Researcher: The target is an HTH crp-type domain-containing protein from Corynebacterium glutamicum: MQQHPTSTVEQRVAAALQHLDAKLGQIRQDGSSLLQVRLRRDDVAGMAGTTVESASRAMARMKKTGVIDSGREWIAITNHQALADLVAGL

The starting antibody Fv, with heavy (H:) and light (L:) chains each numbered sequentially, is: VH: EVQLVQSGPEVKKPGASIKVSCRASGYILANYVITWVRQAPGQGLEWMGWIYALKDATNSAQKFQGRVTMTTDTSTSTAYMEVRSLRSDDTAVYYCARFYYYSRSGDYSSYWGQGTLVTVSS VL: DIVMTQSPLSLPVTLGQPASISCRSSRGLLNSERINPLNWFQQRPGQSPRRLIHNTSNRDSGVPDRFSGSGSRTDFTLKISRVEAEDVGVYYCMQDELSTATFGQGTKVEIK

In silico complex, binder last:
Amino acid sequence: MQQHPTSTVEQRVAAALQHLDAKLGQIRQDGSSLLQVRLRRDDVAGMAGTTVESASRAMARMKKTGVIDSGREWIAITNHQALADLVAGL
Amino acid sequence: EVQLVQSGPEVKKPGASIKVSCRASGYILANYVITWVRQAPGQGLEWMGWIYALKDATNSAQKFQGRVTMTTDTSTSTAYMEVRSLRSDDTAVYYCARFYYYSRSGDYSSYWGQGTLVTVSS
Amino acid sequence: DIVMTQSPLSLPVTLGQPASISCRSSRGLLNSERINPLNWFQQRPGQSPRRLIHNTSNRDSGVPDRFSGSGSRTDFTLKISRVEAEDVGVYYCMQDELSTATFGQGTKVEIK
Repeated sequence: MQQHPTSTVEQRVAAALQHLDAKLGQIRQDGSSLLQVRLRRDDVAGMAGTTVESASRAMARMKKTGVIDSGREWIAITNHQALADLVAGL
Repeated sequence: EVQLVQSGPEVKKPGASIKVSCRASGYILANYVITWVRQAPGQGLEWMGWIYALKDATNSAQKFQGRVTMTTDTSTSTAYMEVRSLRSDDTAVYYCARFYYYSRSGDYSSYWGQGTLVTVSS
Repeated sequence: DIVMTQSPLSLPVTLGQPASISCRSSRGLLNSERINPLNWFQQRPGQSPRRLIHNTSNRDSGVPDRFSGSGSRTDFTLKISRVEAEDVGVYYCMQDELSTATFGQGTKVEIK
């Protein structure tokens, strides 16, 4: 009952991306989801309650590990289970 | 190891329906897209659609919309594809397949069932 | 729908010689600076298909390095640097740019 989980920046960014995927994701045949709206880093940072710098670092790690892919104005979820694991702090 | 094992061949009359099963082993079925592809005798491959249980999502080629249903039963690790209102030009081998993409382990392999011959004749 | 057109439809080849198969899409396949979503499949006689190449140029695991893919936007090529007897079969390109997919008609490779 008592101990509140302490969410990290990475957990909050992952949760923001998961939320966007549920609302806006277009699932492709390879299992990836393309977020169909133009997204900037500050939009994700705002949803995650963090700075643009911190959100960008978290997303860079996710890209390096194959959880997401991204370009200038787009984001794709490339591994949904790994994203869910990050949300859970695993 | 990943395996997809399909139900056996069937003969149907026009107007009937067919439900092909695809049992997956070696991985968690729900976490990956299952794709259905068919091949009429002597013809090329034709994409039918896919199902992704994790996202509760399906899609199918326009020519099949309205008469193809794809489902999964995750408790038995089995995907299903049903074609209703069969016609003679639905005679084909039907395949289920899994494509794996963006793997952290570097495993970029496709896995295919052995195929299910469905013959539609009067 | 995106139409995928293969050329040639029949390709007799000599063992040990190179072979090349072309695939053309009815519109460009690049999407939002992502990868070119073009795949190549092989179907040997009497067998299920298998994927050889994903995302235009990346070989799947266990695919021999004599197979290579290239291309961009509308024009794509599968090359076999030295054809072996086991390479007999039908080769298909497939686009999967969005939530749908389309195969080409197939190219039948035979040893002459």

Modeller: All structures and binding outcomes here are computed predictions, not measurements.

Researcher: What does L:S99L do?

Modeller: Predicted binding is greatly reduced. The serine in CDR-L3 only grazes target Q26, I27 and Q29, and with leucine the antibody has no reliable placement. Such faint contacts don't explain the drop. The starting design remains the parent.

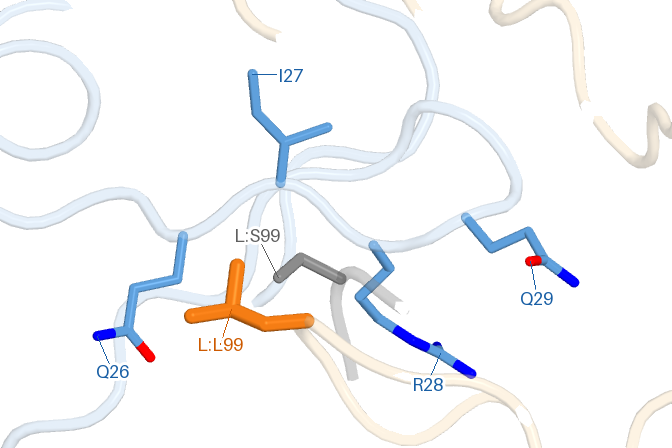
L:S99L near target Q26, I27, R28 and Q29, with the old side chain gray, the new one orange and target residues blue. In every panel, a dashed line is a polar contact in that particular model; some don't hold up in repeat predictions, and the text doesn't count them.

Researcher: And L:P37R, in CDR-L1?

Modeller: It greatly improves predicted binding and becomes the parent. Proline just brushes target R28, whereas arginine packs against it and forms a salt bridge with target D30. The pose shifts, and L:E33 gains its own salt bridge to R28. These pairings probably outweigh the repulsion between the two arginines.

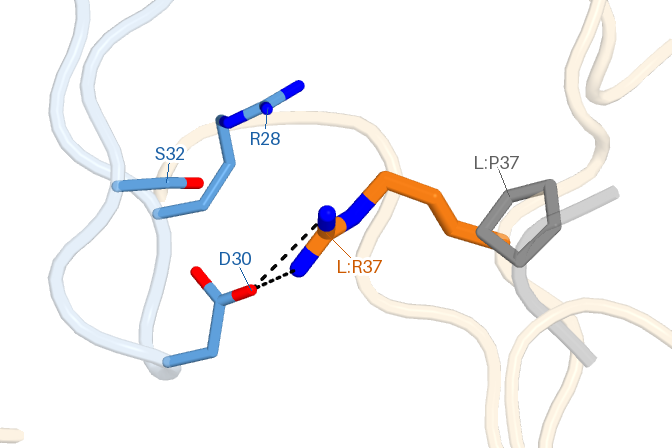
L:P37R with target R28, D30 and S32.

Researcher: What about L:N31Y with L:S99K?

Modeller: Predicted binding is essentially unchanged, so the parent stays. L:N31 rests on target L34, while tyrosine finds no lasting contact. Lysine, like serine, only skims target Q26 and I27, so size alone seems a poor explanation for the leucine result.

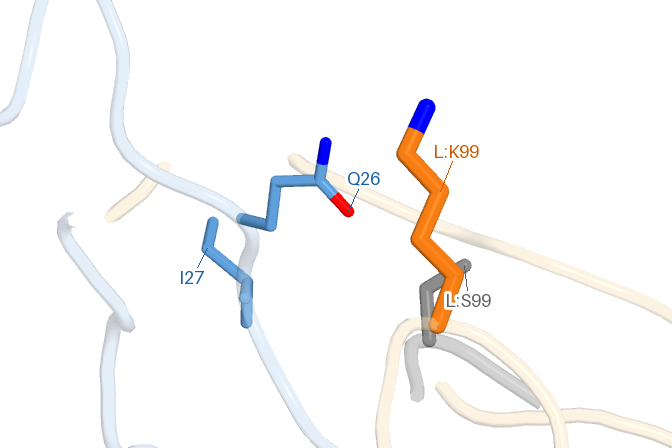
L:S99K beside target Q26 and I27.

Researcher: Suppose we remove a charge with L:E33Q?

Modeller: Predicted binding improves, and this mutant is the new parent. The salt bridge to target R28 becomes a hydrogen bond, and packing on target L34 and W74 persists. A neutral amide may be easier to bury against those hydrophobic side chains while still engaging the arginine.

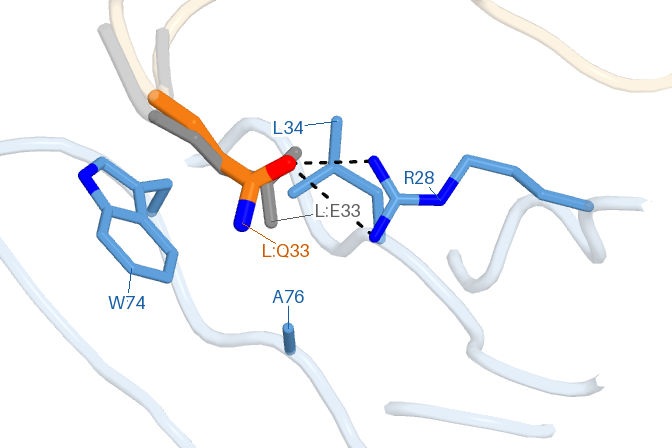
L:E33Q among target R28, L34, W74 and A76.

Researcher: How do H:N31Q, H:K55Q, L:N31E and L:D96N fare together?

Modeller: They reduce predicted binding sharply and are dropped. H:Q55 in CDR-H2 still packs on target I27 and H80 but lacks lysine's salt bridge to target D21. H:Q31 keeps touching target Q81, L:E31 has no stable partner, and L:N96 adds a hydrogen bond to target Q29. The lost bridge is a plausible cause, though it isn't isolated.

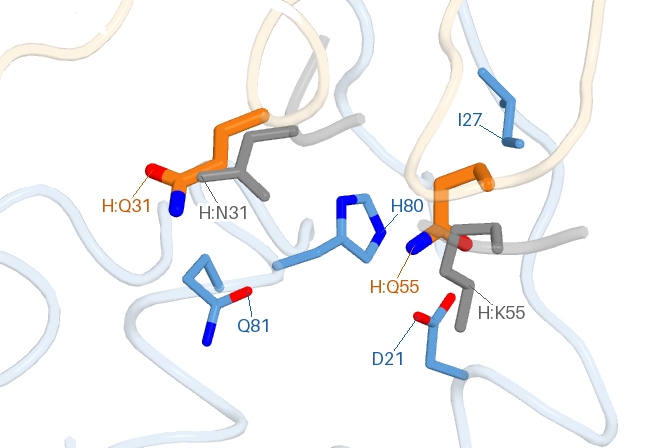
H:K55Q and H:N31Q with target D21, I27, H80 and Q81.

Researcher: And H:V33P, H:F99T, L:Q33E and L:R37P?

Modeller: Predicted binding is heavily reduced, with no dependable pose, so we keep the parent. There, H:V33 and H:F99 both pack on target Q29. This mutant replaces them and also undoes both CDR-L1 gains, so the blame can't be assigned.

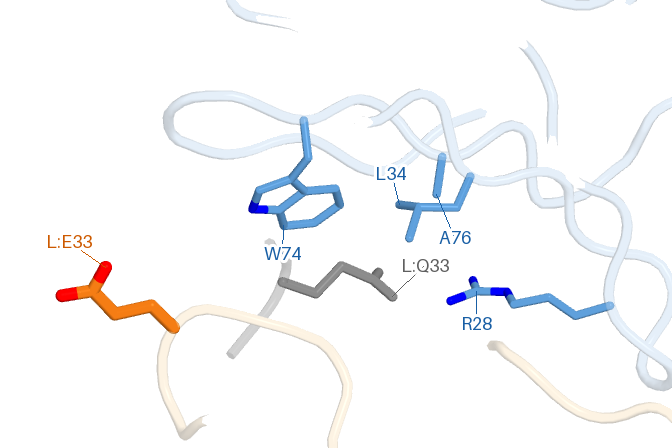
L:Q33E, overlaid on the parent's pose, with target R28, L34, W74 and A76.

Researcher: What happens with H:Y101N, in CDR-H3?

Modeller: It leaves predicted binding about the same and isn't kept. Both residues pack on target D30, and asparagine adds a hydrogen bond. That bond may simply replace one to water.

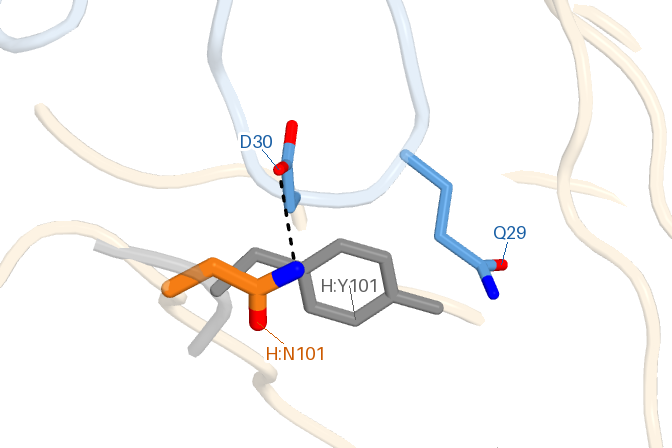
H:Y101N beside target Q29 and D30.

Researcher: What if H:I28T and H:A30T accompany L:Q33E and L:R37P?

Modeller: There is a large reduction in predicted binding, and the parent stands. Neither heavy-chain position holds the target, before or after. Proline forfeits the bridge to target D30, while L:E33 lets go of target R28 and L34 and only brushes W74. The reversions are the likelier cause.

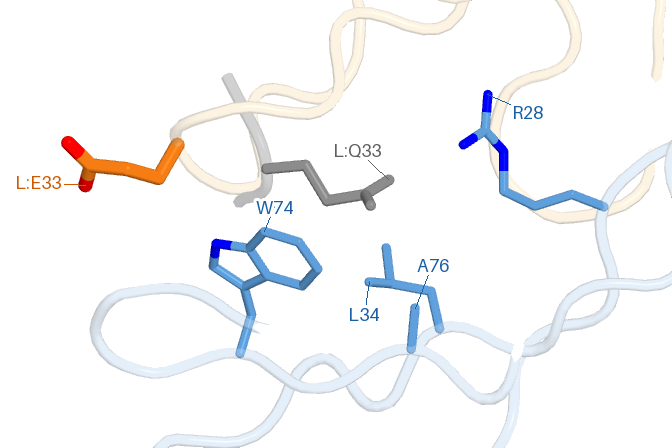
L:Q33E with target R28, L34, W74 and A76.

Researcher: How about H:Y100D, H:Y102R, L:S32M and L:S99G?

Modeller: Together they improve predicted binding, and all four enter the parent. H:R102 trades packing on target T78 for a salt bridge to target D69, which H:Y101 now hydrogen-bonds too. L:S32 has a backbone hydrogen bond to target W74, whereas the longer methionine lies along target Q36, V37 and R38. H:D100 and L:G99 make only glancing contact. The arginine and methionine look most useful, but neither is tested alone.

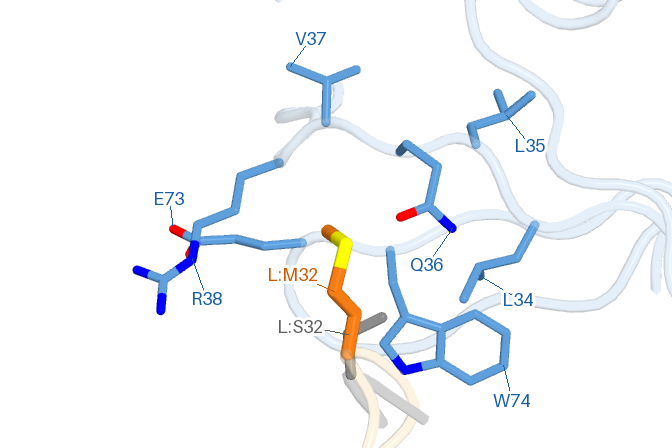
L:S32M with target Q36, V37, R38 and W74.

Researcher: What comes of H:T35R, L:Q33R, L:D96L and L:A101G?

Modeller: Predicted binding is much reduced and no credible pose emerges, so none is kept. In the parent, H:T35 hydrogen-bonds to target Q29, L:D96 packs on it and L:A101 grazes it. The mutations may spoil that pocket, and L:R33 would put a positive charge where glutamine bonds to target R28. Either could contribute.

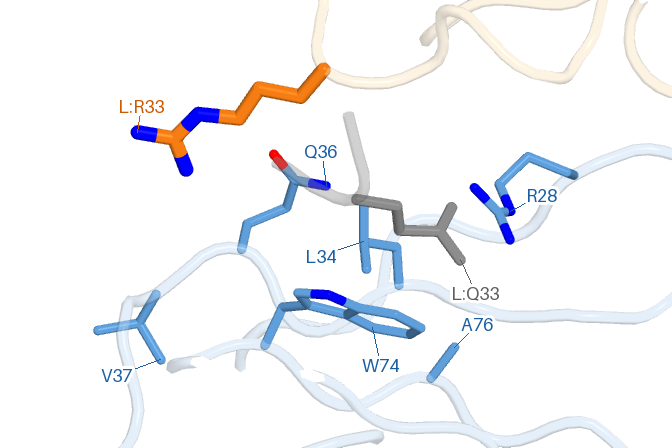
L:Q33R, overlaid on the parent's pose, with target R28, L34 and W74.

Researcher: And H:Y52F, H:K55L, H:R102Y and L:G99R?

Modeller: This set also reduces predicted binding greatly, and the parent holds. Lacking the hydroxyl, H:F52 loses the hydrogen bond to target H80, and it stops packing on H80 and I27. H:L55 and H:Y102 still pack but give up the salt bridges to target D21 and D69, while L:R99 gains packing on target Q26. Packing apparently can't replace these polar links, though their separate worth is unclear.

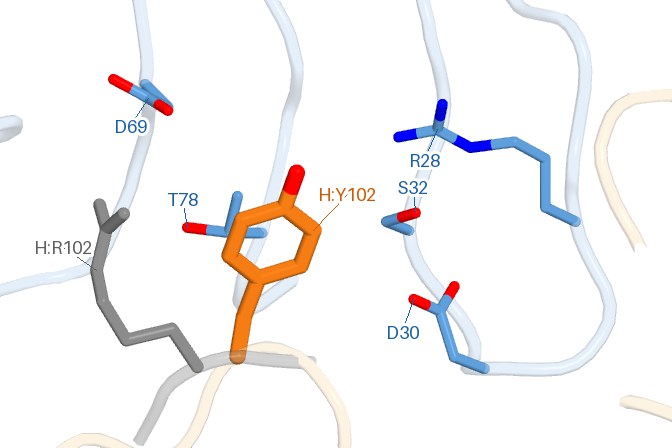
H:R102Y with target S32, D69 and T78.

Researcher: What do H:D100F and L:L98I do?

Modeller: Predicted binding is reduced, so both are left behind. Aspartate's light touch on target D30 disappears with phenylalanine, and isoleucine grazes target Q26 just as leucine does. L:M94 also loses contact with target Q29, but these small differences give no clear explanation.

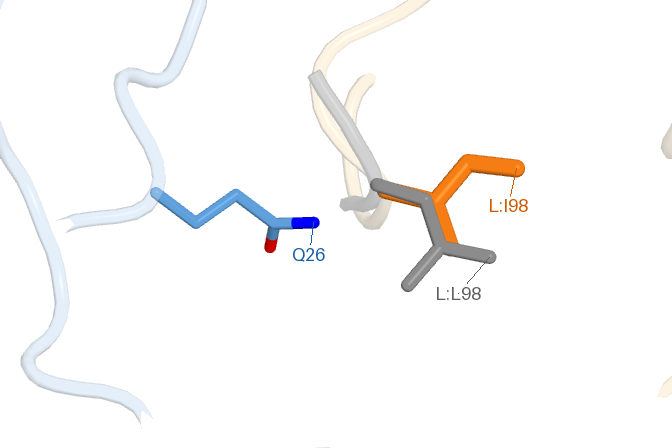
L:L98I near target Q26.

Researcher: And H:L54I with H:D100G?

Modeller: The pair improves predicted binding and joins the parent. Isoleucine packs on target H80 and Q81 as leucine does, and glycine lightly touches target Q29 and D30. H:Y52 gains a hydrogen bond to the backbone of target G31, and H:R102 packs on target N79, though H:Y101 loses some packing. Glycine may let CDR-H3 settle differently, but the credit can't be divided.

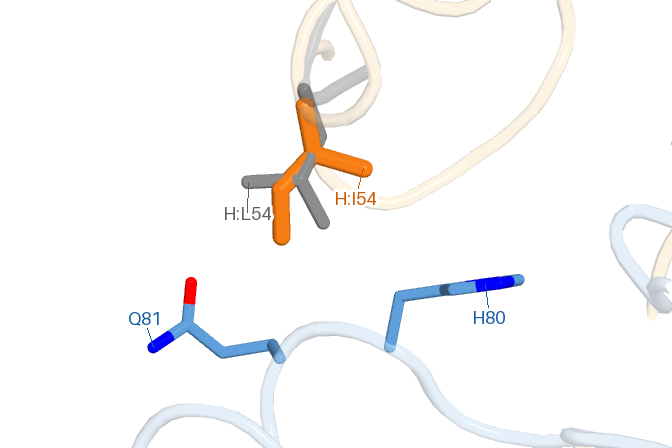
H:L54I against target H80 and Q81.

Researcher: What about L:M32Y with L:R37P?

Modeller: Predicted binding is strongly reduced, and the parent is retained. Tyrosine covers the same target residues as methionine: Q36, V37, R38 and W74. Proline again removes the bridge to target D30, and L:Q33 loses its hydrogen bond to target R28. That points to the reversion, without clearing the tyrosine.

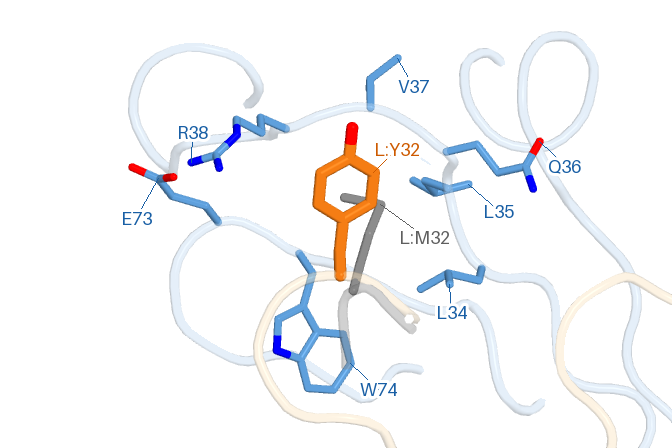
L:M32Y with target Q36, V37, R38 and W74.

Researcher: How does H:Y52H fare alone?

Modeller: It greatly reduces predicted binding and isn't adopted. Yet histidine keeps tyrosine's packing on target I27, G31 and H80, and both hydrogen bonds. Elsewhere, contacts with target N79 and W74 are lost and others appear. The smaller ring may fill the site less well, but the contacts don't settle it.

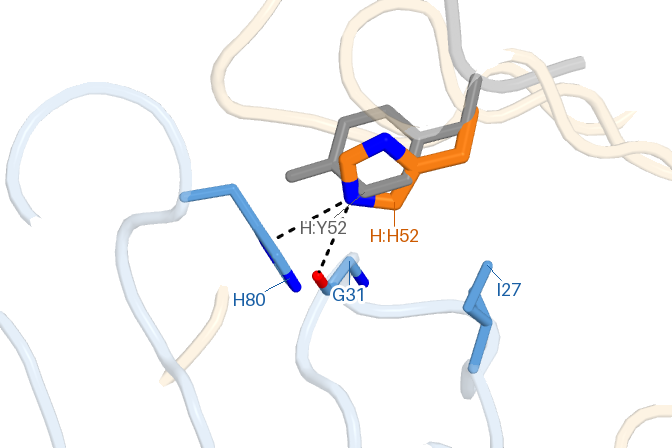
H:Y52H with target I27, G31 and H80.

Researcher: And H:K55T?

Modeller: Predicted binding is far reduced, so lysine stays. It bridges to target D21 and lies across target I27 and H80, while the short threonine makes no lasting contact. The pose shifts, and H:Y52 loses both hydrogen bonds. Along with the glutamine and leucine mutants, this suggests the site needs both reach and positive charge.

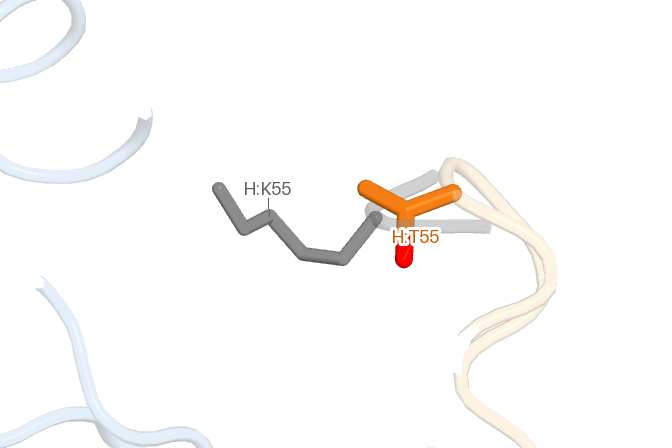
H:K55T, with the parent overlaid on the new pose and no target residue close enough to draw.

Researcher: Which design is best overall?

Modeller: The parent formed by adding H:L54I and H:D100G, whose predicted binding is greatly improved over the start, with a confidently modelled interface. Relative to the start, it carries H:L54I, H:Y100G, H:Y102R, L:S32M, L:E33Q, L:P37R and L:S99G.

Its sequence is: VH: EVQLVQSGPEVKKPGASIKVSCRASGYILANYVITWVRQAPGQGLEWMGWIYAIKDATNSAQKFQGRVTMTTDTSTSTAYMEVRSLRSDDTAVYYCARFGYRSRSGDYSSYWGQGTLVTVSS VL: DIVMTQSPLSLPVTLGQPASISCRSSRGLLNMQRINRLNWFQQRPGQSPRRLIHNTSNRDSGVPDRFSGSGSRTDFTLKISRVEAEDVGVYYCMQDELGTATFGQGTKVEIK

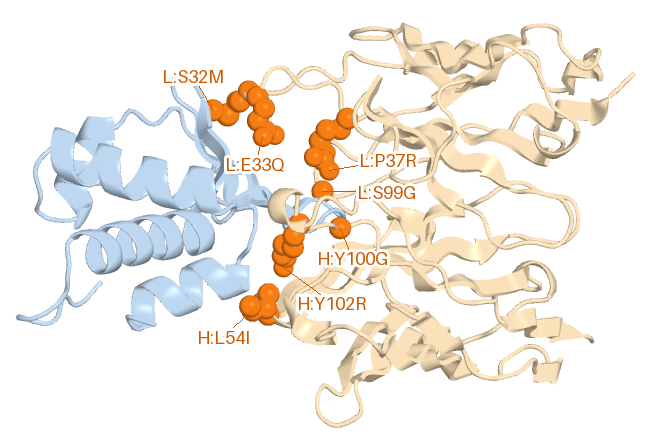
The whole final complex, with the target pale blue, the binder pale orange and side chains that differ from the start as orange spheres.

Researcher: What does this target want from a binder?

Modeller: The predictions favor long, positive side chains opposite its aspartates: L:R37 for target D30 and H:K55 for target D21. They favor a neutral amide at L:33, bonding to target R28 while packing on L34 and W74, and tyrosine at H:52 against target I27, G31 and H80.

Target Q29 is held by hydrogen bonds from H:T35 and H:W47 and by packing from H:V33, H:W50, H:F99 and L:D96, an arrangement that seems worth preserving. Support for L:M32, H:I54, H:G100 and H:R102 comes only from combined mutations, and H:R102 ends up packing on target N79 rather than bridging to D69.

The predictions argue against proline at L:37, neutral residues at H:55, histidine at H:52, leucine at L:99 and replacing several residues around target Q29 at once.